# Minibinder substitutions against a zinc/iron-chelating domain-containing protein

The target is a zinc/iron-chelating domain-containing protein from Desulfovibrionaceae.

Target sequence: MGQTIQRECTRCATCCAKGGPALHRQDMALLEKGAFGYKDLITFRRGELMRDQISGGLVPLEEEIVKLRGRDAASWTCCFLNVVDRLCFIYADRPSECRALDCWNPETIEAMYNKDRVTREDILGADSGAAELVRVHEEKCGYPMLERLAAAFDQDPAAREAFAEAVRFDMAFRAVVREKADIPANEMDFYFGRPLSETAHIFGLRVVVTEHGPQVERESAPAAA

Starting binder sequence: MRRRRERVERIRRRTRALPGDPWIRRAVLSFLDIVEENVESEDGFNFLVDIFEDYVEEQEEKQ

Structure prediction before any mutation:
């Protein structure tokens, strides 16, 4: 009780190390002015299993989340955090969740959490060609369908084949779109989320490339543990 | 509708004739099915089909 009451961010980087913020409606102005771009974003799609910041558990998303991406495939540390000196490269233009994060008074961030978040269609424009690509991809590669197929994977050969076809579609779709739709490879995580080849492990499955194309199999236990 | 159907069917035939990986050809055919079945806007349809027609055309030129 005899400690100084904290009233401002000390830039300790603890929250940045746990992941970048989700974008809310007011953050679209930051994107428009170029504080960050699509290459700095990742989408977690509807039905994707994610850690719920309030409950602390893993739950499937009811709605997609667009957020600042992690540093790389192995790290959720925000891509704008310099881990050596703990400085945020965009501190002056940080998203609203970062501005609302009062670690000394968490009620501000808790009040905004899960409210007024943007979707890919909000950012792209619902009538845009890019939004049409997103909808086609969701039709073939949506997580609610994949969850059902994965649940039947061991017992139903048709479910195994349908899951594999979704993976093949995801891979081919990304290759064609990257080449022909002017969507850079480093923006793919924003447009279509993580590739299914990377997320199949959530279902205990893995993608193996064979001479006949990508196949999907039950993931073996970690090496001899 | 007849015009869209005829255009898409032409692209399907060209896709089936391409050399290379059968699973990629199957994915392109699946994309065309989804677009034909679900995309009502003429501008949206043309945008999506143009992307995949350009892909097919490039693959034909590589033969």
């Amino acid at each position: 009780m005899g400690q100084t009451i904290q009233r401002e961010c000390t830039r300790c980087a603890t929250c940045c190390a746990k992941g970048g913020p989700a974008l809310h409606r007011q953050d679209m102005a930051l994107l428009e002015k170029g504080a960050f771009g699509y290459k700095d974003l990742i989408t977690f799609r509807r039905g994707e299993l994610m850690r719920d910041q309030i409950s602390g558990g893993l739950v499937p998303l009811e709605e997609e989340i667009v957020k600042l991406r992690g540093r790389d495939a192995a790290s959720w540390t925000c891509c704008f955090l310099n881990v050596v000196d703990r400085l945020c490269f965009i501190y002056a233009d940080r998203p609203s969740e970062c501005r609302a994060l009062d670690c000394w008074n968490p009620e501000t961030i808790e009040a905004m959490y899960n409210k007024d978040r943007v979707t890919r269609e909000d950012i792209l424009g619902a009538d845009s060609g890019a939004a049409e690509l997103v909808r086609v991809h969701e039709e073939k590669c949506g997580y609610p369908m994949l969850e059902r197929l994965a649940a039947a994977f061991d017992q139903d050969p048709a479910a195994r084949e349908a899951f594999a076809e979704a993976v093949r579609f995801d891979m081919a779709f990304r290759a064609v779109v990257r080449e022909k739709a002017d969507i850079p490879a480093n923006e793919m995580d924003f447009y279509f989320g993580r590739p299914l080849s990377e997320t199949a492990h959530i279902f205990g499955l893995r993608v193996v490339v064979t001479e006949h194309g990508p196949q999907v199999e039950r993931e073996s236990a970690p090496a001899a543990a | 509708m007849r015009r869209r159907r005829e255009r898409v069917e032409r692209i399907r035939r060209r896709t089936r004739a391409l050399p290379g990986d059968p699973w990629i050809r199957r994915a392109v055919l699946s994309f065309l099915d989804i677009v034909e079945e679900n995309v009502e806007s003429e501008d949206g349809f043309n945008f999506l089909v143009d992307i995949f027609e350009d892909y097919v055309e490039e693959q034909e030129e590589k033969q």

All structures here are computed models, so every effect on binding is a prediction rather than a measurement.

## Helix 3 and the middle of helix 2

Q: The binder's Ile51, in helix 3, rests against Leu133, Lys180 and Ala181 of the target. What is the expected affinity change for the Ile51→Met mutant?

A: A large decrease, and the starting design remains the current lead. The mutant cannot be placed on the target with confidence, so its contacts are unknown. Methionine is also hydrophobic, but it is longer, unbranched and more flexible, which suggests that this site depends on the compact shape of isoleucine.

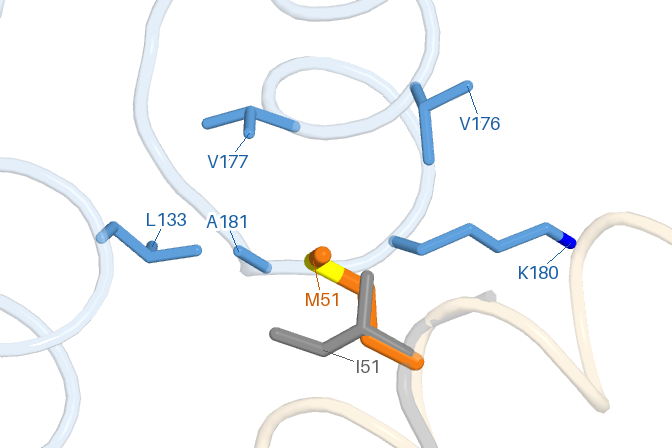
Ile51→Met near target Leu133, Lys180 and Ala181, with the old side chain in gray, the new one in orange and the target's residues in blue. Each close-up shows one of several predicted models, with close polar atoms joined by dashes; a bond that most other predictions lack is treated as absent in the text.

Q: Phe47, a turn earlier in the same helix, lies over the target's Gly129 and Leu133. How is the predicted thermodynamic favorability of binding affected by Phe47→Ile?

A: It goes down sharply, and the substitution is dropped. No reliable model of the complex emerges. Glycine has no side chain and leaves room for a flat ring to lie close to the target's helix. A shorter, branched isoleucine probably cannot cover the same surface.

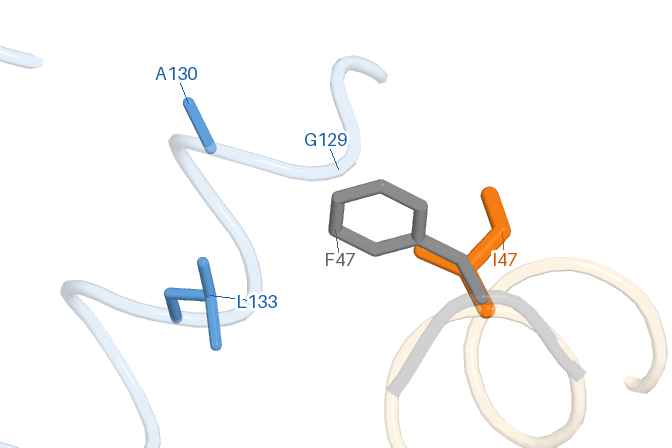
Phe47→Ile beside target Gly129, Ala130 and Leu133.

Q: In binder helix 2, Phe31 meets a hydrophobic patch formed by the target's Val136, Phe169 and Phe173. Is Phe31→Tyr likely to strengthen binding?

A: Yes, the predicted gain is large, and this mutant becomes the current lead. Tyr31 keeps the same partners. Elsewhere, the binder's Phe52 gains contact with target Phe173, while its Tyr55 loses contact with Lys180. Tyrosine preserves the aromatic ring and adds a hydroxyl, but no hydrogen bond to the target appears. The benefit may come from a small adjustment in how the binder's helices settle around Phe173.

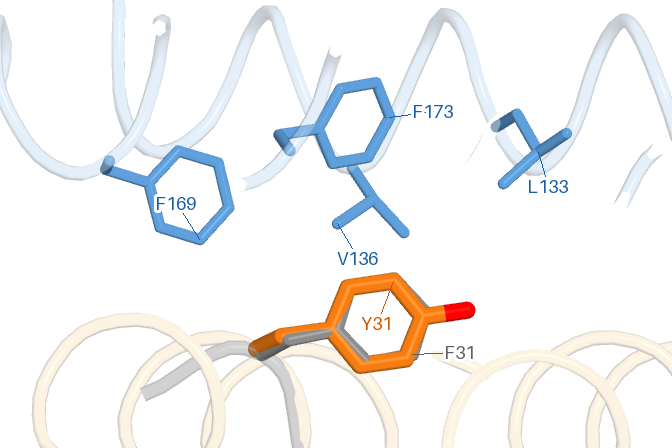
Phe31→Tyr among target Leu133, Val136, Phe169 and Phe173.

Q: Glu58, toward the end of helix 3, lies along the target's Lys180 and forms a salt bridge with it. Is the Glu58→Ile mutant predicted to be a stronger binder than the current lead?

A: No, much weaker, so Glu58 stays. The modeling finds no dependable binding arrangement for the mutant. Isoleucine has no charge with which to pair with the lysine, and losing that attraction is the likely cost.

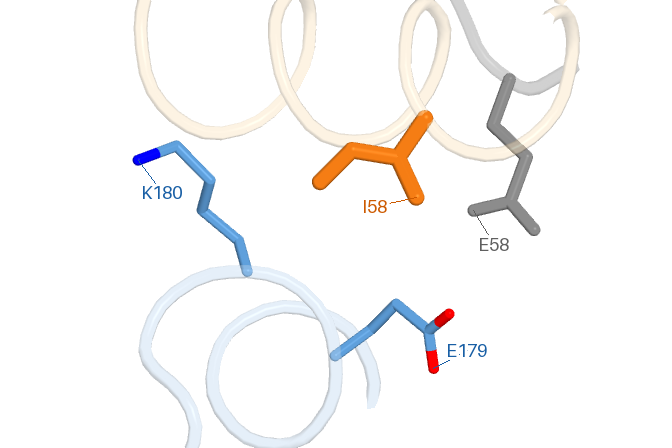
Glu58→Ile next to target Glu179 and Lys180.

Q: The current lead still has Phe47 against target Gly129 and Leu133. In the predictions, does Phe47→Leu help or hurt?

A: It hurts badly and is not kept. Leu47 touches Gly129 but no longer reaches Leu133. With both isoleucine and leucine faring poorly, hydrophobic character alone seems insufficient here. The breadth of the phenyl ring is probably what lets it span the patch.

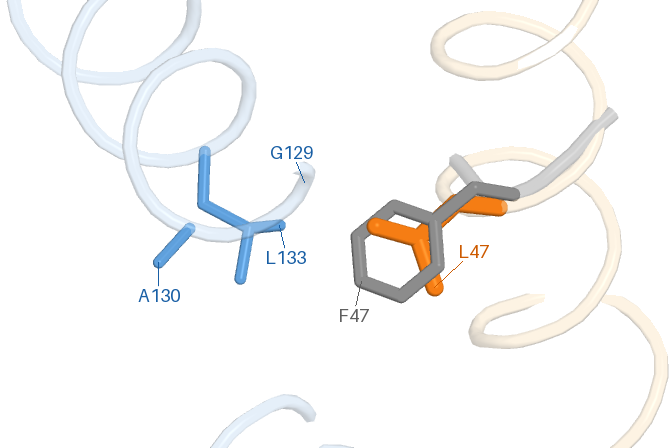
Phe47→Leu beside target Gly129, Ala130 and Leu133.

Q: Tyr55, in helix 3, leans on the target's Val176. What affinity change is expected for the Tyr55→Gln mutant?

A: A steep decrease, which leaves the current lead unchanged. The mutant's position on the target is uncertain. Valine offers only a nonpolar surface, and a flexible glutamine with a polar tip is presumably a poor replacement for the ring that covers it.

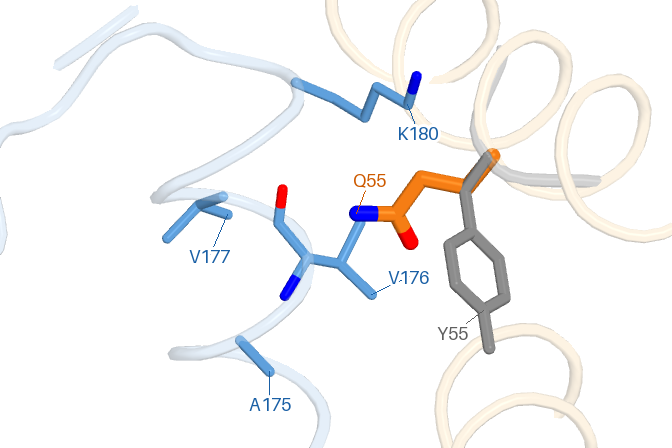
Tyr55→Gln near target Val176 and Lys180, with the mutant laid onto the earlier design's pose.

## Along helix 2 and into the loop

Q: The binder's Trp23, early in helix 2, nestles against Arg168, Met171, Gly213 and Pro214 of the target. How does Trp23→Glu affect the computed favorability of binding?

A: It falls a long way, and Trp23 is retained. No trustworthy complex is obtained. Glutamate could in principle pair with Arg168, but it lacks the broad indole surface that suits methionine, proline and the hydrocarbon stem of arginine. That surface appears to matter more than a possible charge pair.

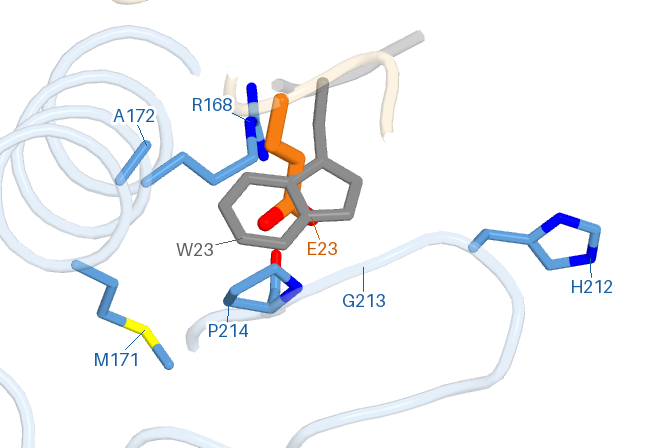
Trp23→Glu among target Arg168, Met171, Gly213 and Pro214.

Q: Glu37, at the other end of helix 2, has no consistent contact with the target. Is Glu37→Arg likely to strengthen binding?

A: Yes, an improvement is predicted, and the mutant becomes the current lead, carrying both Tyr31 and Arg37. The arginine makes no lasting contact with the target either, so contacts do not explain the gain. One possibility is electrostatic. This stretch of the binder is rich in acidic residues, and reversing a charge could ease repulsion within it or with the target's Glu132 and Glu139.

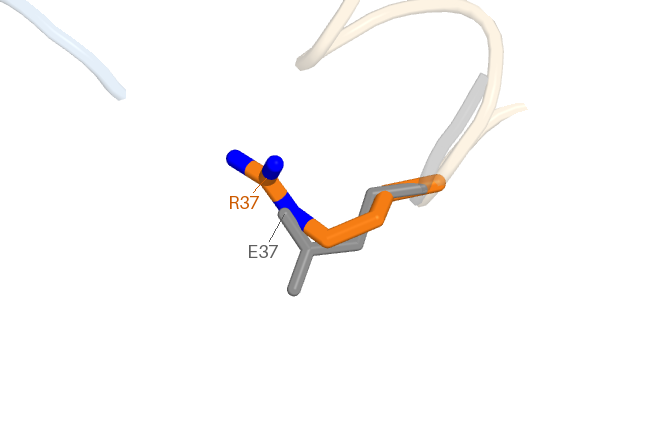
Glu37→Arg, with no target residue close enough to be drawn.

Q: Ile34, in helix 2, touches the target's Val136, Glu139, Lys140 and Phe169. Is the Ile34→Val mutant expected to bind more strongly than the current lead?

A: No, it is about equivalent, and Ile34 stays. Val34 keeps Val136, Glu139 and Lys140 as neighbors but falls short of Phe169. Valine has the same branching with one carbon fewer, which seems to preserve the useful part of the fit. The loss may be cheap because the binder's Ala27, Ser30 and Tyr31 also cover Phe169.

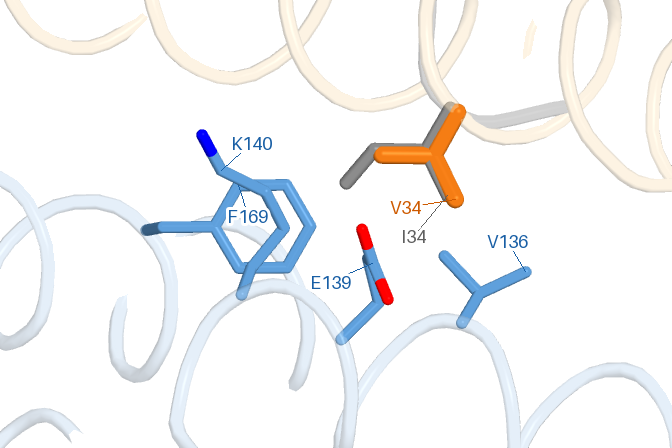
Ile34→Val near target Val136, Glu139, Lys140 and Phe169.

Q: Val39 sits in the loop between binder helices 2 and 3, where it only grazes the target's Glu132. Is Val39→Ile predicted to help or hurt?

A: It hurts considerably and is set aside. Ile39 still just brushes Glu132. Farther away, the binder's Trp23 gains contact with target Ala172, and its Asp54 loses contact with Lys180. The local contacts do not account for the result. The extra carbon may crowd the loop and shift the helices on either side.

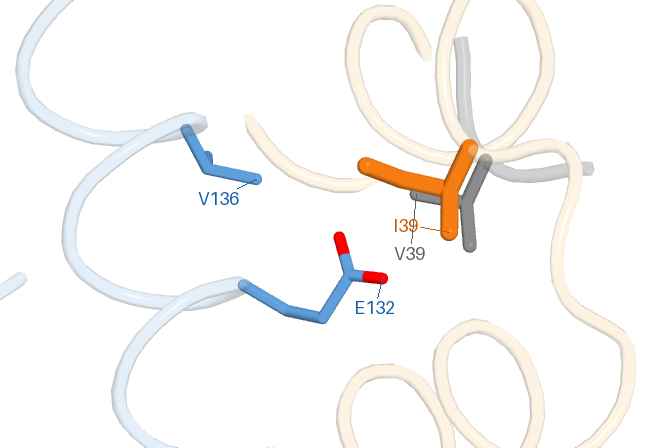
Val39→Ile near target Glu132 and Val136.

## Helix 3 and the Trp23 site

Q: In the current lead, Phe52 of helix 3 sits against the target's Phe173 and Val176. What is the expected affinity change for the Phe52→Leu mutant?

A: A large decrease, so the substitution is not adopted. Leu52 loses Phe173 and makes only glancing contact with Val176. Poorer packing may contribute, although this mutant alone cannot separate the loss of the ring from an awkward fit of the leucine.

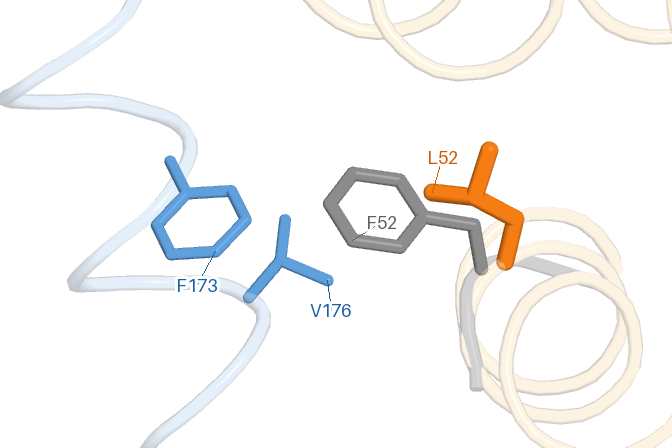
Phe52→Leu facing target Phe173 and Val176.

Q: Gly44, near the start of helix 3, has only marginal contact with the target's Glu132. How is the predicted favorability of binding affected by Gly44→His?

A: It is essentially unaffected, and the current lead keeps Gly44. Yet His44 lies against target Asp127, Ser128, Gly129 and Glu132, with hydrogen bonds to Glu132 and to the backbone of Asp127. Polar groups must give up water to form such bonds, and a side chain loses freedom when held in place. These costs may cancel the gain, so added contacts need not improve a design.

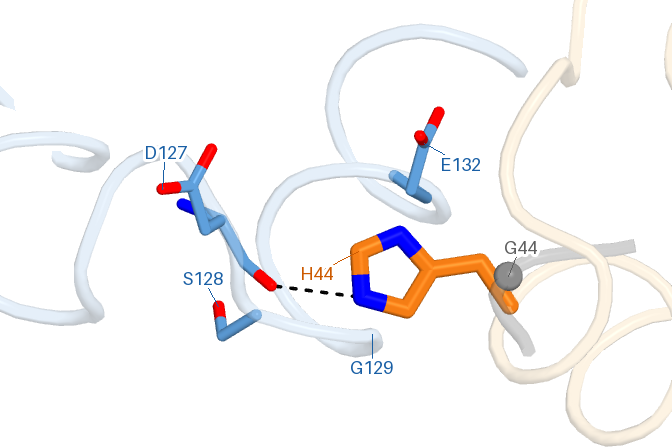
Gly44→His beside target Asp127, Ser128, Gly129 and Glu132.

Q: The binder's Glu58 still forms its salt bridge with target Lys180. Is Glu58→Asp likely to strengthen binding?

A: No, it is probably neutral, and Glu58 remains. Asp58 keeps both the close contact and the salt bridge despite being one carbon shorter, perhaps because the flexible lysine can adjust. Set beside the isoleucine mutant, this suggests that negative charge matters more here than exact length.

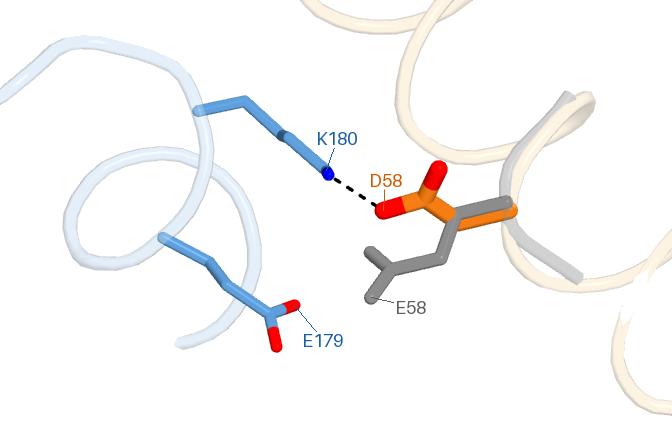
Glu58→Asp next to target Glu179 and Lys180.

Q: Back in helix 2, Trp23 contacts the target's Arg168, Met171, Gly213 and Pro214. Is the Trp23→Phe mutant a stronger predicted binder than the current lead?

A: No, far weaker, and it is discarded. As with glutamate, the modeling does not settle on a credible complex. Keeping an aromatic ring is apparently not enough. The larger, fused rings of tryptophan may be needed to reach from the target's helix at Arg168 and Met171 across to Gly213 and Pro214.

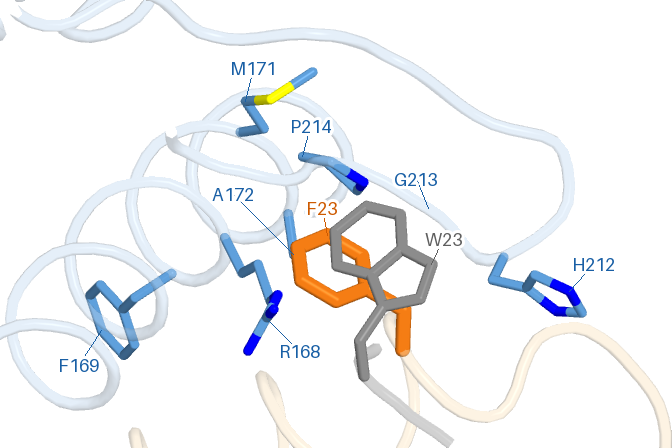
Trp23→Phe among target Arg168, Met171, Gly213 and Pro214.

Q: The binder's Phe52 is still in place against target Phe173 and Val176. According to the models, does Phe52→Val help or hurt?

A: Neither, so Phe52 stays in the current lead. Val52 has no persistent contact with the target. Meanwhile, the binder's Leu48 gains contact with target Val136, and its Ile51 loses contact with Lys180. Helix 3 may settle a little differently and make up for the missing ring. The leucine result therefore cannot be put down simply to loss of the ring, and the contacts do not fully explain why the smaller valine is tolerated.

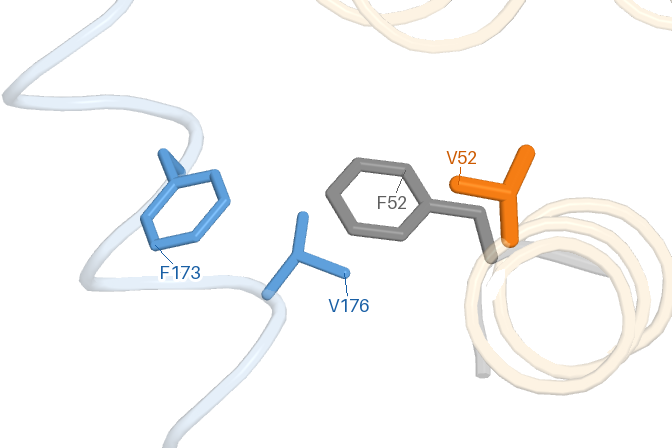
Phe52→Val facing target Phe173 and Val176.

Q: Leu48, in helix 3, presses against the target's Glu132 and Leu133. What affinity change is expected for the Leu48→Ala mutant?

A: A large decrease, and Leu48 is kept. Ala48 no longer holds any regular contact with the target. Other binder residues find new partners: Tyr31 touches Leu133, Val39 meets Glu132, and Asn38 forms a hydrogen bond with Glu139. The binder seems to close in around the gap, but this apparently does not replace the hydrophobic surface that leucine buries.

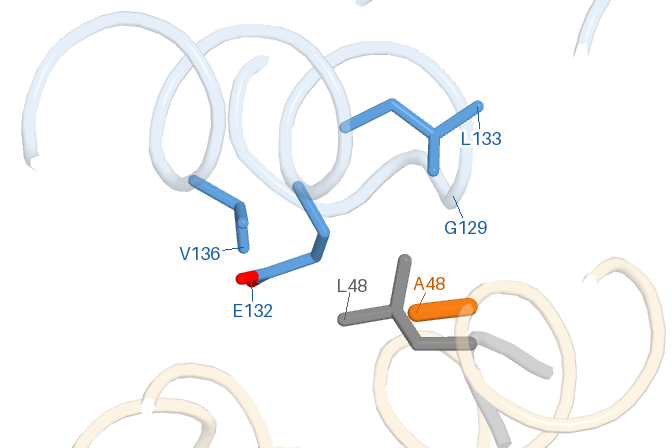
Leu48→Ala near target Gly129, Glu132, Leu133 and Val136.

Q: Farther along the helix, Glu58 pairs with the target's Lys180. How does Glu58→Trp affect the computed favorability of binding?

A: It drops steeply, and the current lead is unchanged. Trp58 lies against target Glu179 and Lys180, but the salt bridge is gone, and the binder's Phe52 loses contact with Phe173. Both uncharged replacements at position 58 fare poorly while aspartate holds level. The likeliest reading is that nonpolar bulk cannot stand in for the charge pair.

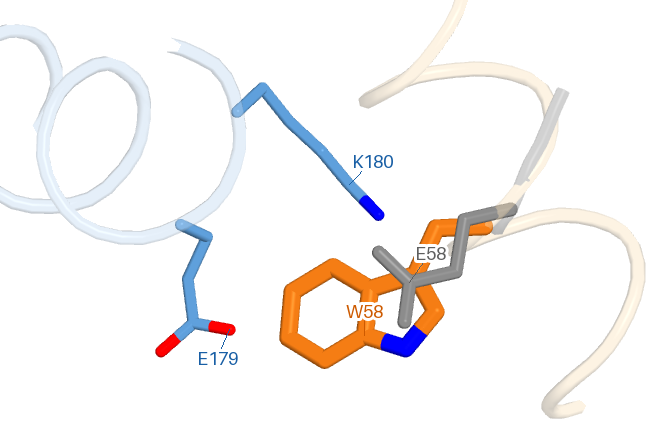
Glu58→Trp next to target Glu179 and Lys180.

Q: Phe52 of the current lead touches the target's Phe173 and Val176. Is Phe52→Tyr likely to strengthen binding?

A: No, it probably weakens binding greatly, and it is not carried forward. The mutant has no well-supported placement on the target. The added hydroxyl may lack room or a polar partner here, although the same substitution is favorable at position 31. With valine tolerated and both leucine and tyrosine disfavored, position 52 seems sensitive to particular shapes, with no simple rule of size or aromaticity.

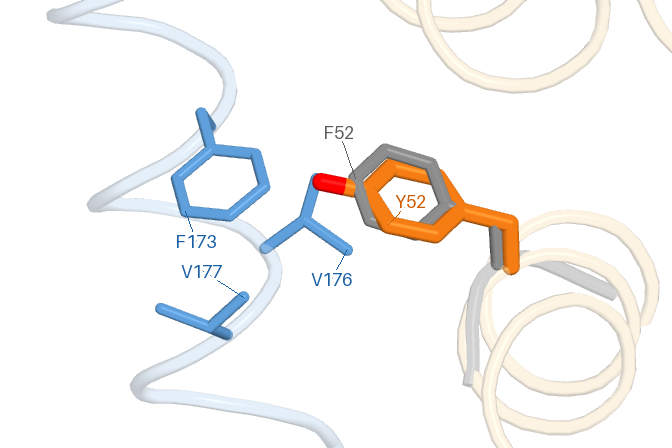
Phe52→Tyr near target Phe173, Val176 and Val177.

## What the target wants from a binder

The best design overall carries Phe31→Tyr and Glu37→Arg. It is predicted to bind far better than the starting design, and its interface is modeled with confidence.

Final binder sequence: MRRRRERVERIRRRTRALPGDPWIRRAVLSYLDIVERNVESEDGFNFLVDIFEDYVEEQEEKQ

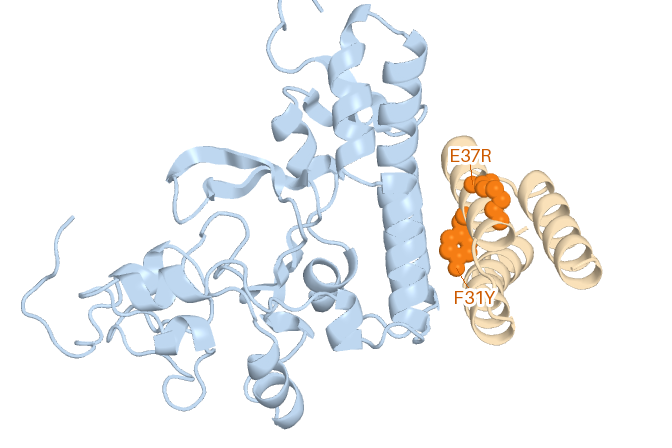
The whole final complex, with the target in pale blue, the binder in pale orange and the side chains that differ from the start as orange spheres.

The predictions favor a binder that covers the target's hydrophobic surface with closely fitting side chains from two helices. In helix 2, they favor tryptophan at position 23, against Arg168, Met171, Gly213 and Pro214, and tyrosine at 31, against Val136, Phe169 and Phe173. Position 34 accepts isoleucine or valine. Arginine is preferred to glutamate at 37, despite having no steady partner on the target.

In helix 3, the models favor phenylalanine at 47 over Gly129 and Leu133, leucine at 48 and isoleucine at 51 around Leu133, and tyrosine at 55 against Val176. Position 52 accepts phenylalanine or valine. Position 58 calls for an acidic side chain, glutamate or aspartate, to pair with Lys180. The binder's Arg26 forms a salt bridge with target Glu165 and its Asp54 touches Lys180, but neither is tested by substitution.

The predictions argue against smaller side chains at 23, 47 and 48, glutamine at 55, and a hydrophobic residue in place of the charge at 58. They also disfavor several substitutions that look conservative: isoleucine at 39, methionine at 51, and leucine or tyrosine at 52. Extra hydrogen bonds from histidine at 44 bring no predicted gain. On this target, the models reward a close fit and a well-placed charge more than added contact.